The target is an Hpt domain-containing protein from Oxynema, possibly a single domain of it.

Target sequence: MFDFERLEEISGGDLEFQREILEAFLEDSRETLVRVRQSWQSQDAGAIADGAHQIKGSSSNVGASSIQKIALELESQAKQGNLTDTLACIEGLEEQLDGVSLFIRERLSA

Starting minibinder sequence: SFAEKIEKLISAASSENLKEVFVEVIKLLGKRPKLRNYAKKIAKFEEILFDDNDDDEDLVHLLKFIFKLILRIVRRNQ

Structure prediction before any mutation:
């Protein structure tokens, strides 16, 4: 799910700060993914690719390796116009973001 | 409120002055005892991510993300 060396680097070993980083990431990624799903409904492959690129970048920055991998695939599929495959990626990202929420509650709030 | 002051500064930022706004916001955070350690950590966070990103579009998104992080911290520590 995460690159823990990256999480340690960006948080300086401060778990409360790490929690705030991941909460901001969760919020930003969920907002972007709402727009991506709307773009999928309107068949706007370019807008899907743009949102995927944004999620890929932010997930790389915080070390969310699993999300980064799906976001990369989503961007690739959207650029090829494979809208069926992009829906599966969108749903996978929603699931992974729920996993981030759970991680924050279980590991960083204790 | 301090949170409203920070929100105003951030909302007035444009893509041309995002970095200048970031520097000003960090200075304001550093003047408040409860936020001083966060200001240092956010500044270090931006430095790490800035070195890792070369594209101007990615850097704009990075600073907008950092503003979101700042607002979360400011609101939580009022």
């Amino acid at each position: 799910m995460f690159d823990f060396e990256r999480l340690e680097e960006i948080s300086g070993g401060d778990l409360e700060f790490q929690r705030e980083i991941l909460e901001a990431f969760l919020e930003d990624s969920r907002e972007t993914l709402v727009r991506v799903r709307q773009s999928w409904q309107s068949q706007d492959a370019g807008a899907i690719a743009d949102g995927a690129h944004q999620i890929k970048g932010s997930s790389s920055n915080v070390g969310a390796s699993s999300i980064q991998k799906i976001a990369l695939e989503l961007e690739s599929q959207a650029k090829q116009g494979n809208l069926t495959d992009t829906l599966a990626c969108i749903e996978g990202l929603e699931e992974q973001l729920d996993g981030v929420s759970l991680f924050i509650r279980e590991r960083l709030s204790a | 409120s301090f949170a409203e002051k920070i929100e105003k500064l951030i909302s007035a930022a444009s893509s041309e002055n995002l970095k200048e706004v970031f520097v000003e916001v960090i200075k304001l955070l550093g003047k408040r005892p409860k936020l001083r350690n966060y200001a240092k950590k956010i500044a270090k966070f931006e430095e790490i991510l800035f070195d890792d990103n070369d594209d101007d579009e990615d850097l704009v998104h990075l600073l907008k993300f950092i503003f979101k992080l700042i607002l979360r911290i400011v609101r939580r520590n009022q």

All structures and binding outcomes described here are computed predictions, not measurements.

Round 1 changes the binder's F to L at position 45 and L to Q at position 62, and the variant ranks level with the starting design. F45, on helix 3, lies against the target's I10, F17 and I21. Leucine keeps both isoleucines but loses F17, so a smaller hydrophobic side chain appears adequate. Position 62 only grazes the target's N61 either way. The start remains the working design.

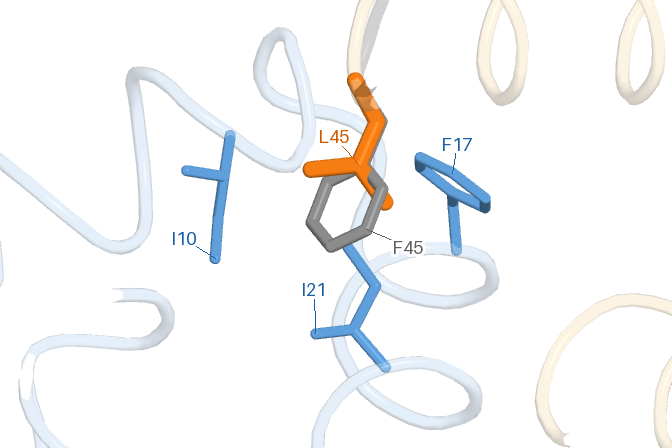
F to L at position 45 beside the target's I10, F17 and I21, with the old side chain gray, the new one orange and target residues blue. Each close-up shows one of several predicted models, with close polar atoms joined by dashes; the text goes by what most predictions agree on, which may be fewer bonds.

Round 2 makes three changes on helix 4: K to A at position 68, L to M at position 69 and R to L at position 76. The result is a poorer predicted binder. Methionine retains L69's contacts with the target's F17, E20, I21 and A24. However, K68's salt bridges to the target's D28 and E31 disappear, as does R76's to E20. Removing two positive charges opposite an acidic surface is a plausible cause.

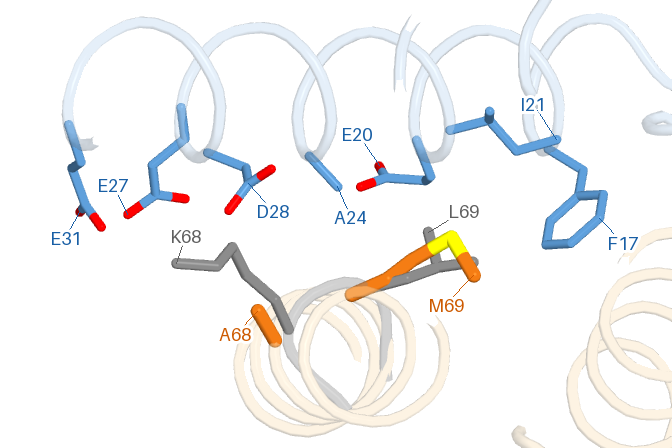
L to M at position 69 and K to A at position 68, with the target's F17, E20, I21, A24, E27, D28 and E31.

In round 3, I to R at position 48 and R to L at position 72 give a design that ranks lower. R48 pairs with the target's E9, but leaves I10 and sits near the like-charged R6. L72 still touches the target's E23 and A24, yet has no polar group to replace the salt bridges with E20 and E27. Either change could be responsible.

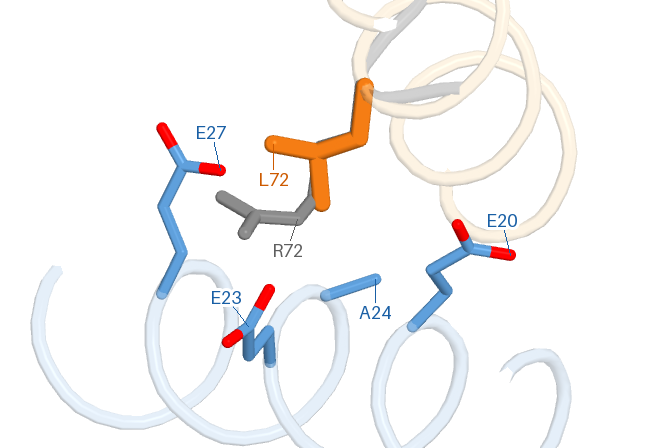
R to L at position 72, with the target's E20, E23, A24 and E27.

Round 4 combines K to A at position 41, F to L at position 65 and L to W at position 69, and ranks far lower. The binder cannot be placed reliably, so its new contacts are unknown. Previously K41 paired with the target's D14, F65 covered A24, F25 and D28, and L69 sat among four target residues. Tryptophan may be too bulky for that site.

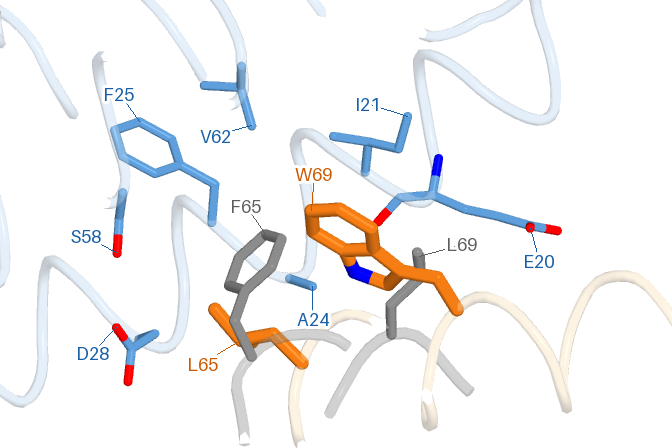
L to W at position 69 and F to L at position 65, with the target's E20, I21, A24, F25, D28, S58 and V62.

Round 5 tries I to Y at position 48 and F to V at position 65, leaving the ranking essentially unchanged. Y48 trades contact with the target's E9 and I10 for a backbone hydrogen bond with R6. V65 loses the target's A24 and F25 but keeps D28, which the binder's H61 now also hydrogen-bonds. The ring at 65 seems dispensable in this combination. The working design stays the same.

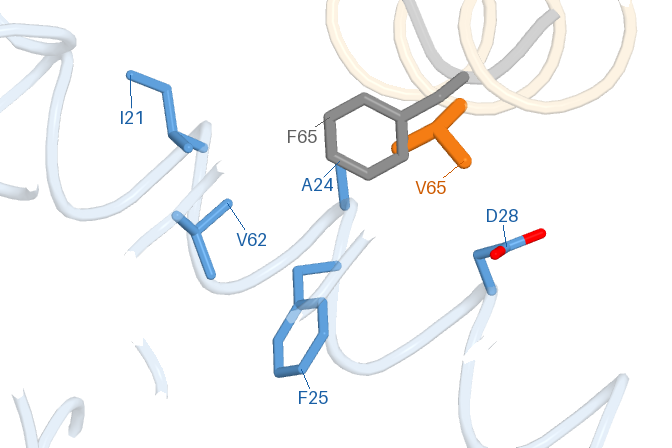
F to V at position 65, with the target's I21, A24, F25, D28 and V62.

With F to Y at position 45 and L to V at position 69, round 6 yields a much poorer predicted binder. Y45 hydrogen-bonds to the backbone of the target's I10 but leaves F17 and I21. The shorter V69 reaches only the target's I21. Both changes withdraw from the hydrophobic patch around F17, which probably explains the drop.

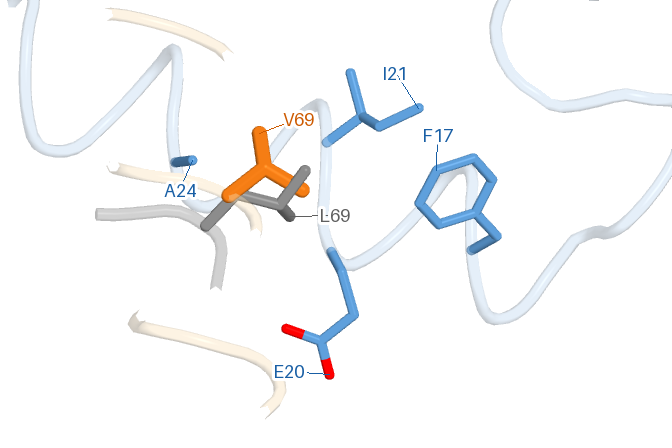
L to V at position 69, with the target's F17, E20, I21 and A24.

Round 7 pairs F to Y at position 45 with R to Q at position 72, and ranks far lower. Y45 now only brushes the target's I10. Q72 replaces salt bridges with hydrogen bonds to the target's E20 and the backbone of A24. Tyrosine at 45 is common to this round and the previous one, suggesting that its hydroxyl suits the nonpolar patch badly, though neither round isolates it.

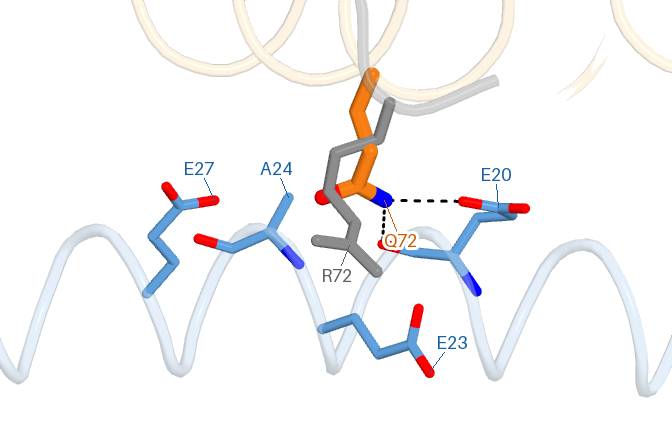
R to Q at position 72, with the target's E20, E23, A24 and E27.

Round 8 introduces K to Y at position 68 and L to G at position 69. Predicted binding is much poorer, and no dependable model of the complex emerges. Tyrosine cannot form K68's salt bridges with the target's D28 and E31. Glycine removes the side chain that met the target's F17 and I21, and may also weaken helix 4.

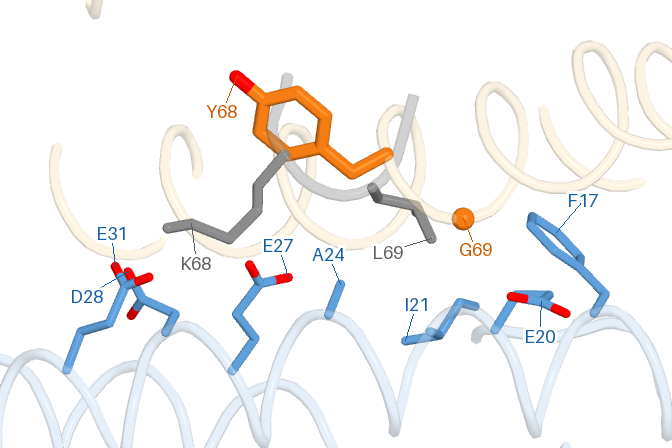
L to G at position 69 and K to Y at position 68, with the target's F17, E20, I21, A24, E27, D28 and E31.

Round 9 changes I to M at position 42, F to R at position 45 and F to Y at position 65. This variant ranks far lower, with its placement on the target uncertain. I42 and F45 both touched the target's F17, while F65 met F25. A charge facing the hydrophobic patch from position 45 is a likely problem, but the three effects cannot be separated.

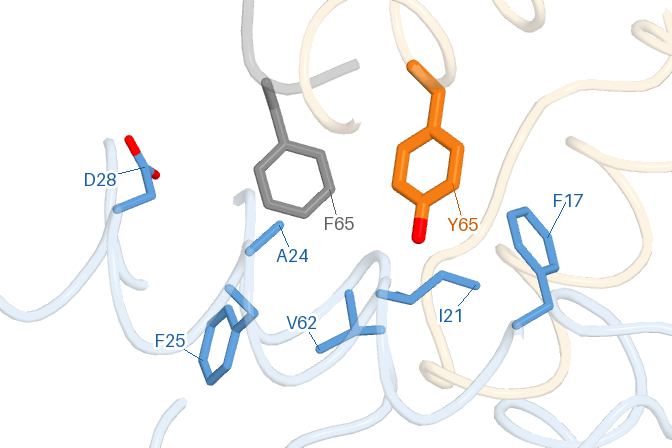
F to Y at position 65, with the variant laid onto the earlier design's pose and the target's F17, I21, A24, F25, D28 and V62 drawn.

In round 10, D to P at position 52, L to A at position 69 and R to K at position 72 make a much poorer predicted binder. Proline gives up the salt bridge to the target's R6 and may distort the end of helix 3. A69 loses the target's A24, and K72 keeps only E20. The binder's F45 also slips off the target's I21, hinting at a shifted fit.

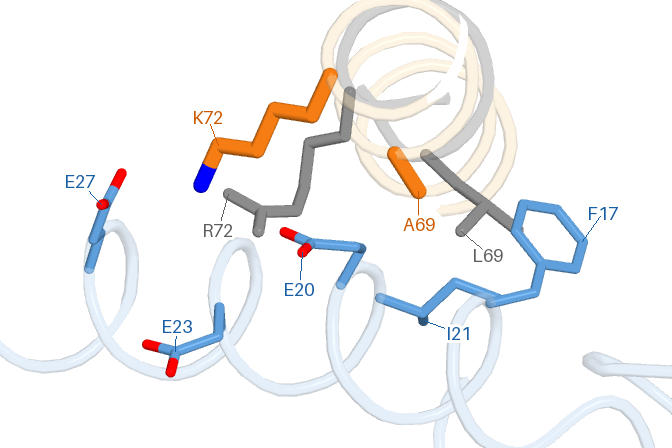
L to A at position 69 and R to K at position 72, with the old binder laid onto the new pose and the target's F17, E20, I21, E23 and E27 drawn.

Round 11 brings D to E at position 52, E to R at position 57 and H to L at position 61, and the design ranks higher. E52 preserves the salt bridge to the target's R6, although it lies near the like-charged E9. R57 grazes the target's H53, where E57 had no lasting contact, and L61 rests against Q54 as histidine did. These small differences do not clearly explain the gain. All three changes enter the working design.

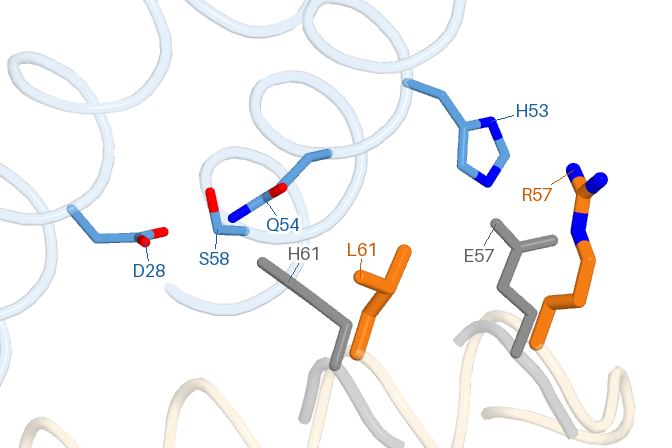
H to L at position 61 and E to R at position 57, with the target's D28, H53, Q54 and S58.

Round 12 tests N to G at position 53, L to V at position 62 and L to Q at position 69. It ranks far below the working design and has no trustworthy bound arrangement. The loop residue N53 and helix residue L62 had only faint contact with the target's N61. Suspicion therefore falls on position 69, where a polar amide would face the target's F17 and I21.

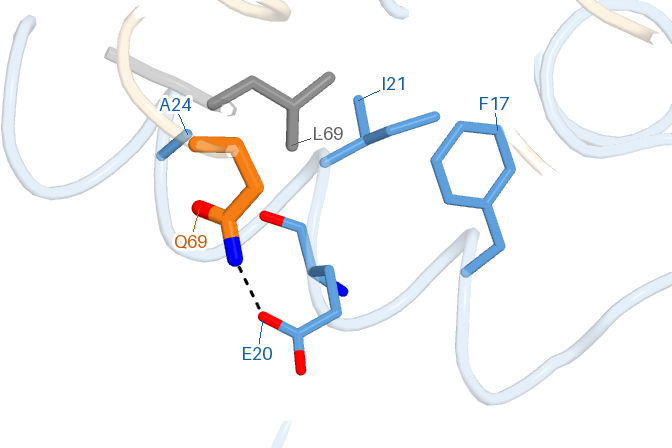
L to Q at position 69, with the target's F17, E20, I21 and A24.

Round 13 changes F to S at position 65, R to N at position 72 and R to K at position 76, producing a much poorer predicted binder. Serine loses the target's A24 and F25 and only skims D28 and S58. N72 exchanges salt bridges to the target's E20, E23 and E27 for a hydrogen bond to E27, while K76 pairs with E20 and E23. Since valine was tolerated at 65, serine may be too small or too polar.

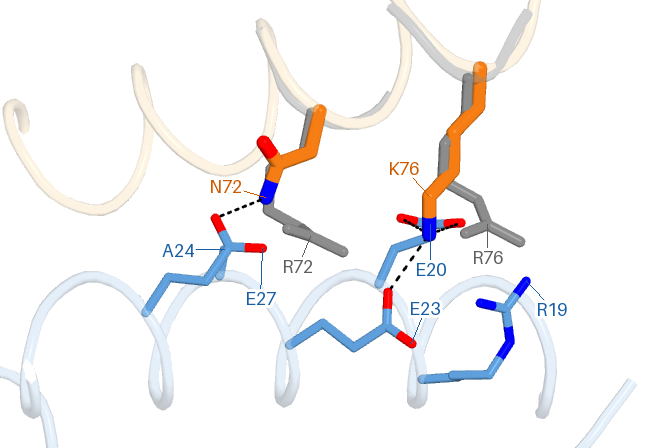
R to N at position 72 and R to K at position 76, with the target's R19, E20, E23, A24 and E27.

Round 14 joins Y to W at position 38 with R to N at position 72, and the result is a better predicted binder. Y38, on helix 3, touched only the target's F17, whereas the larger indole spans E16, F17 and E20. N72 again hydrogen-bonds to the target's E27. The wider coverage may account for the gain, and arginine at 72 is evidently not essential. Both changes join the working design.

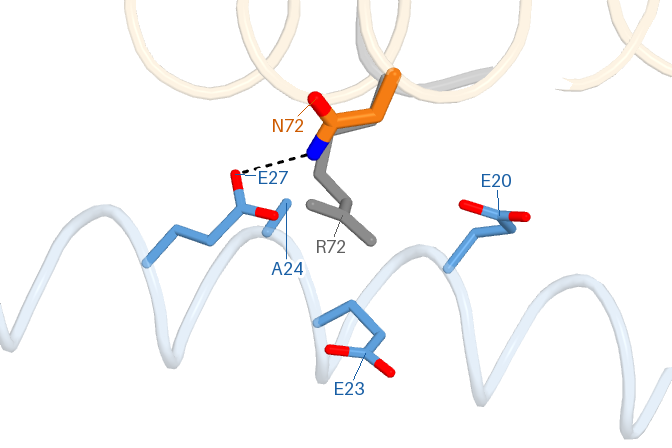
R to N at position 72, with the target's E20, E23, A24 and E27.

In round 15, V to A at position 60 and R to K at position 76 barely move the ranking. Position 60 does not engage the target in either form. K76 keeps the salt bridge to the target's E20, adds one to E23 and avoids R19, so either basic residue seems to serve. With N72 and K76 both tolerated, S65 becomes the likeliest cause of round 13's drop. Neither change is kept.

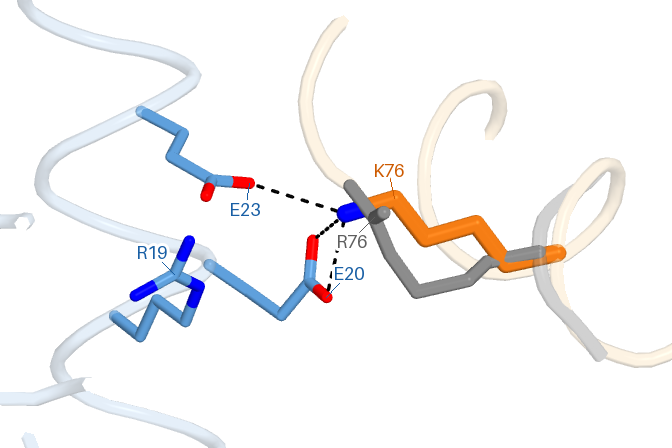
R to K at position 76, with the target's R19, E20 and E23.

Round 16 changes K to N at position 40, K to S at position 41 and K to R at position 44, all on helix 3, and ranks about even with the working design. Position 40 stays clear of the target. S41 retains the target's F17 but loses the salt bridge to D14, while R44 gains a hydrogen bond to the backbone of E9. These may offset each other, or both may matter little. The working design is retained.

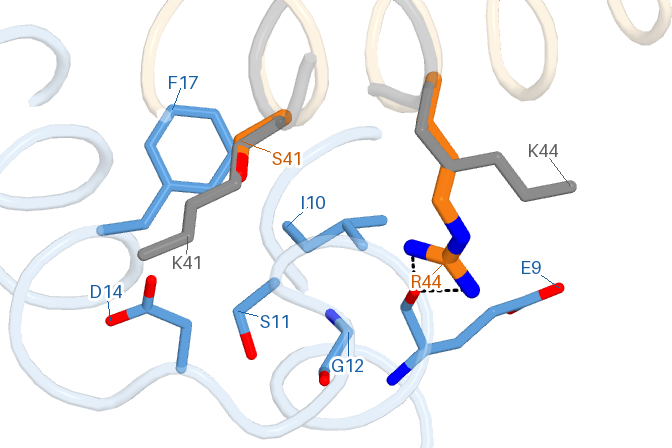
K to S at position 41 and K to R at position 44, with the target's E9, I10, S11, G12, D14 and F17.

The best design overall comes from round 14. It ranks higher than the start, has a confidently predicted interface, and carries W38, E52, R57, L61 and N72. In this model R57 also forms a salt bridge with the target's D50.

Final sequence: SFAEKIEKLISAASSENLKEVFVEVIKLLGKRPKLRNWAKKIAKFEEILFDENDDDRDLVLLLKFIFKLILNIVRRNQ

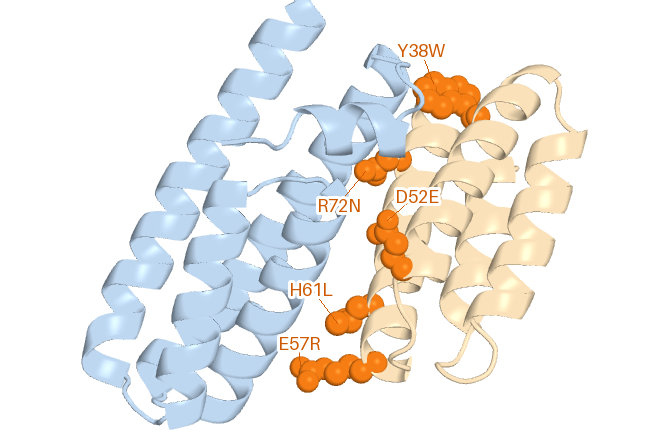
The whole final complex, with the target pale blue, the binder pale orange and side chains that differ from the start as orange spheres.

The predictions favor a binder whose helices 3 and 4 cover the target's I10, F17, I21, A24 and F25 with nonpolar side chains. That means tryptophan at 38, phenylalanine or leucine at 45, phenylalanine or valine at 65 and leucine at 69, with I42 and I73 also meeting the target's F17. Every variant replacing L69 ranks lower, though each carries other changes too.

Around this patch, the predictions favor polar partners for the target's charged residues: lysine at 68 for E31, arginine or lysine at 76 for E20, asparagine at 72 for E27, and glutamate at 52 for R6, introduced together with R57 and L61. Binder positions 40, 41, 44, 60 and 62 look more forgiving. The predictions argue against tyrosine or arginine at 45, serine at 65, a smaller, bulkier or polar residue at 69, and removing the positive charges at 68 and 76 together.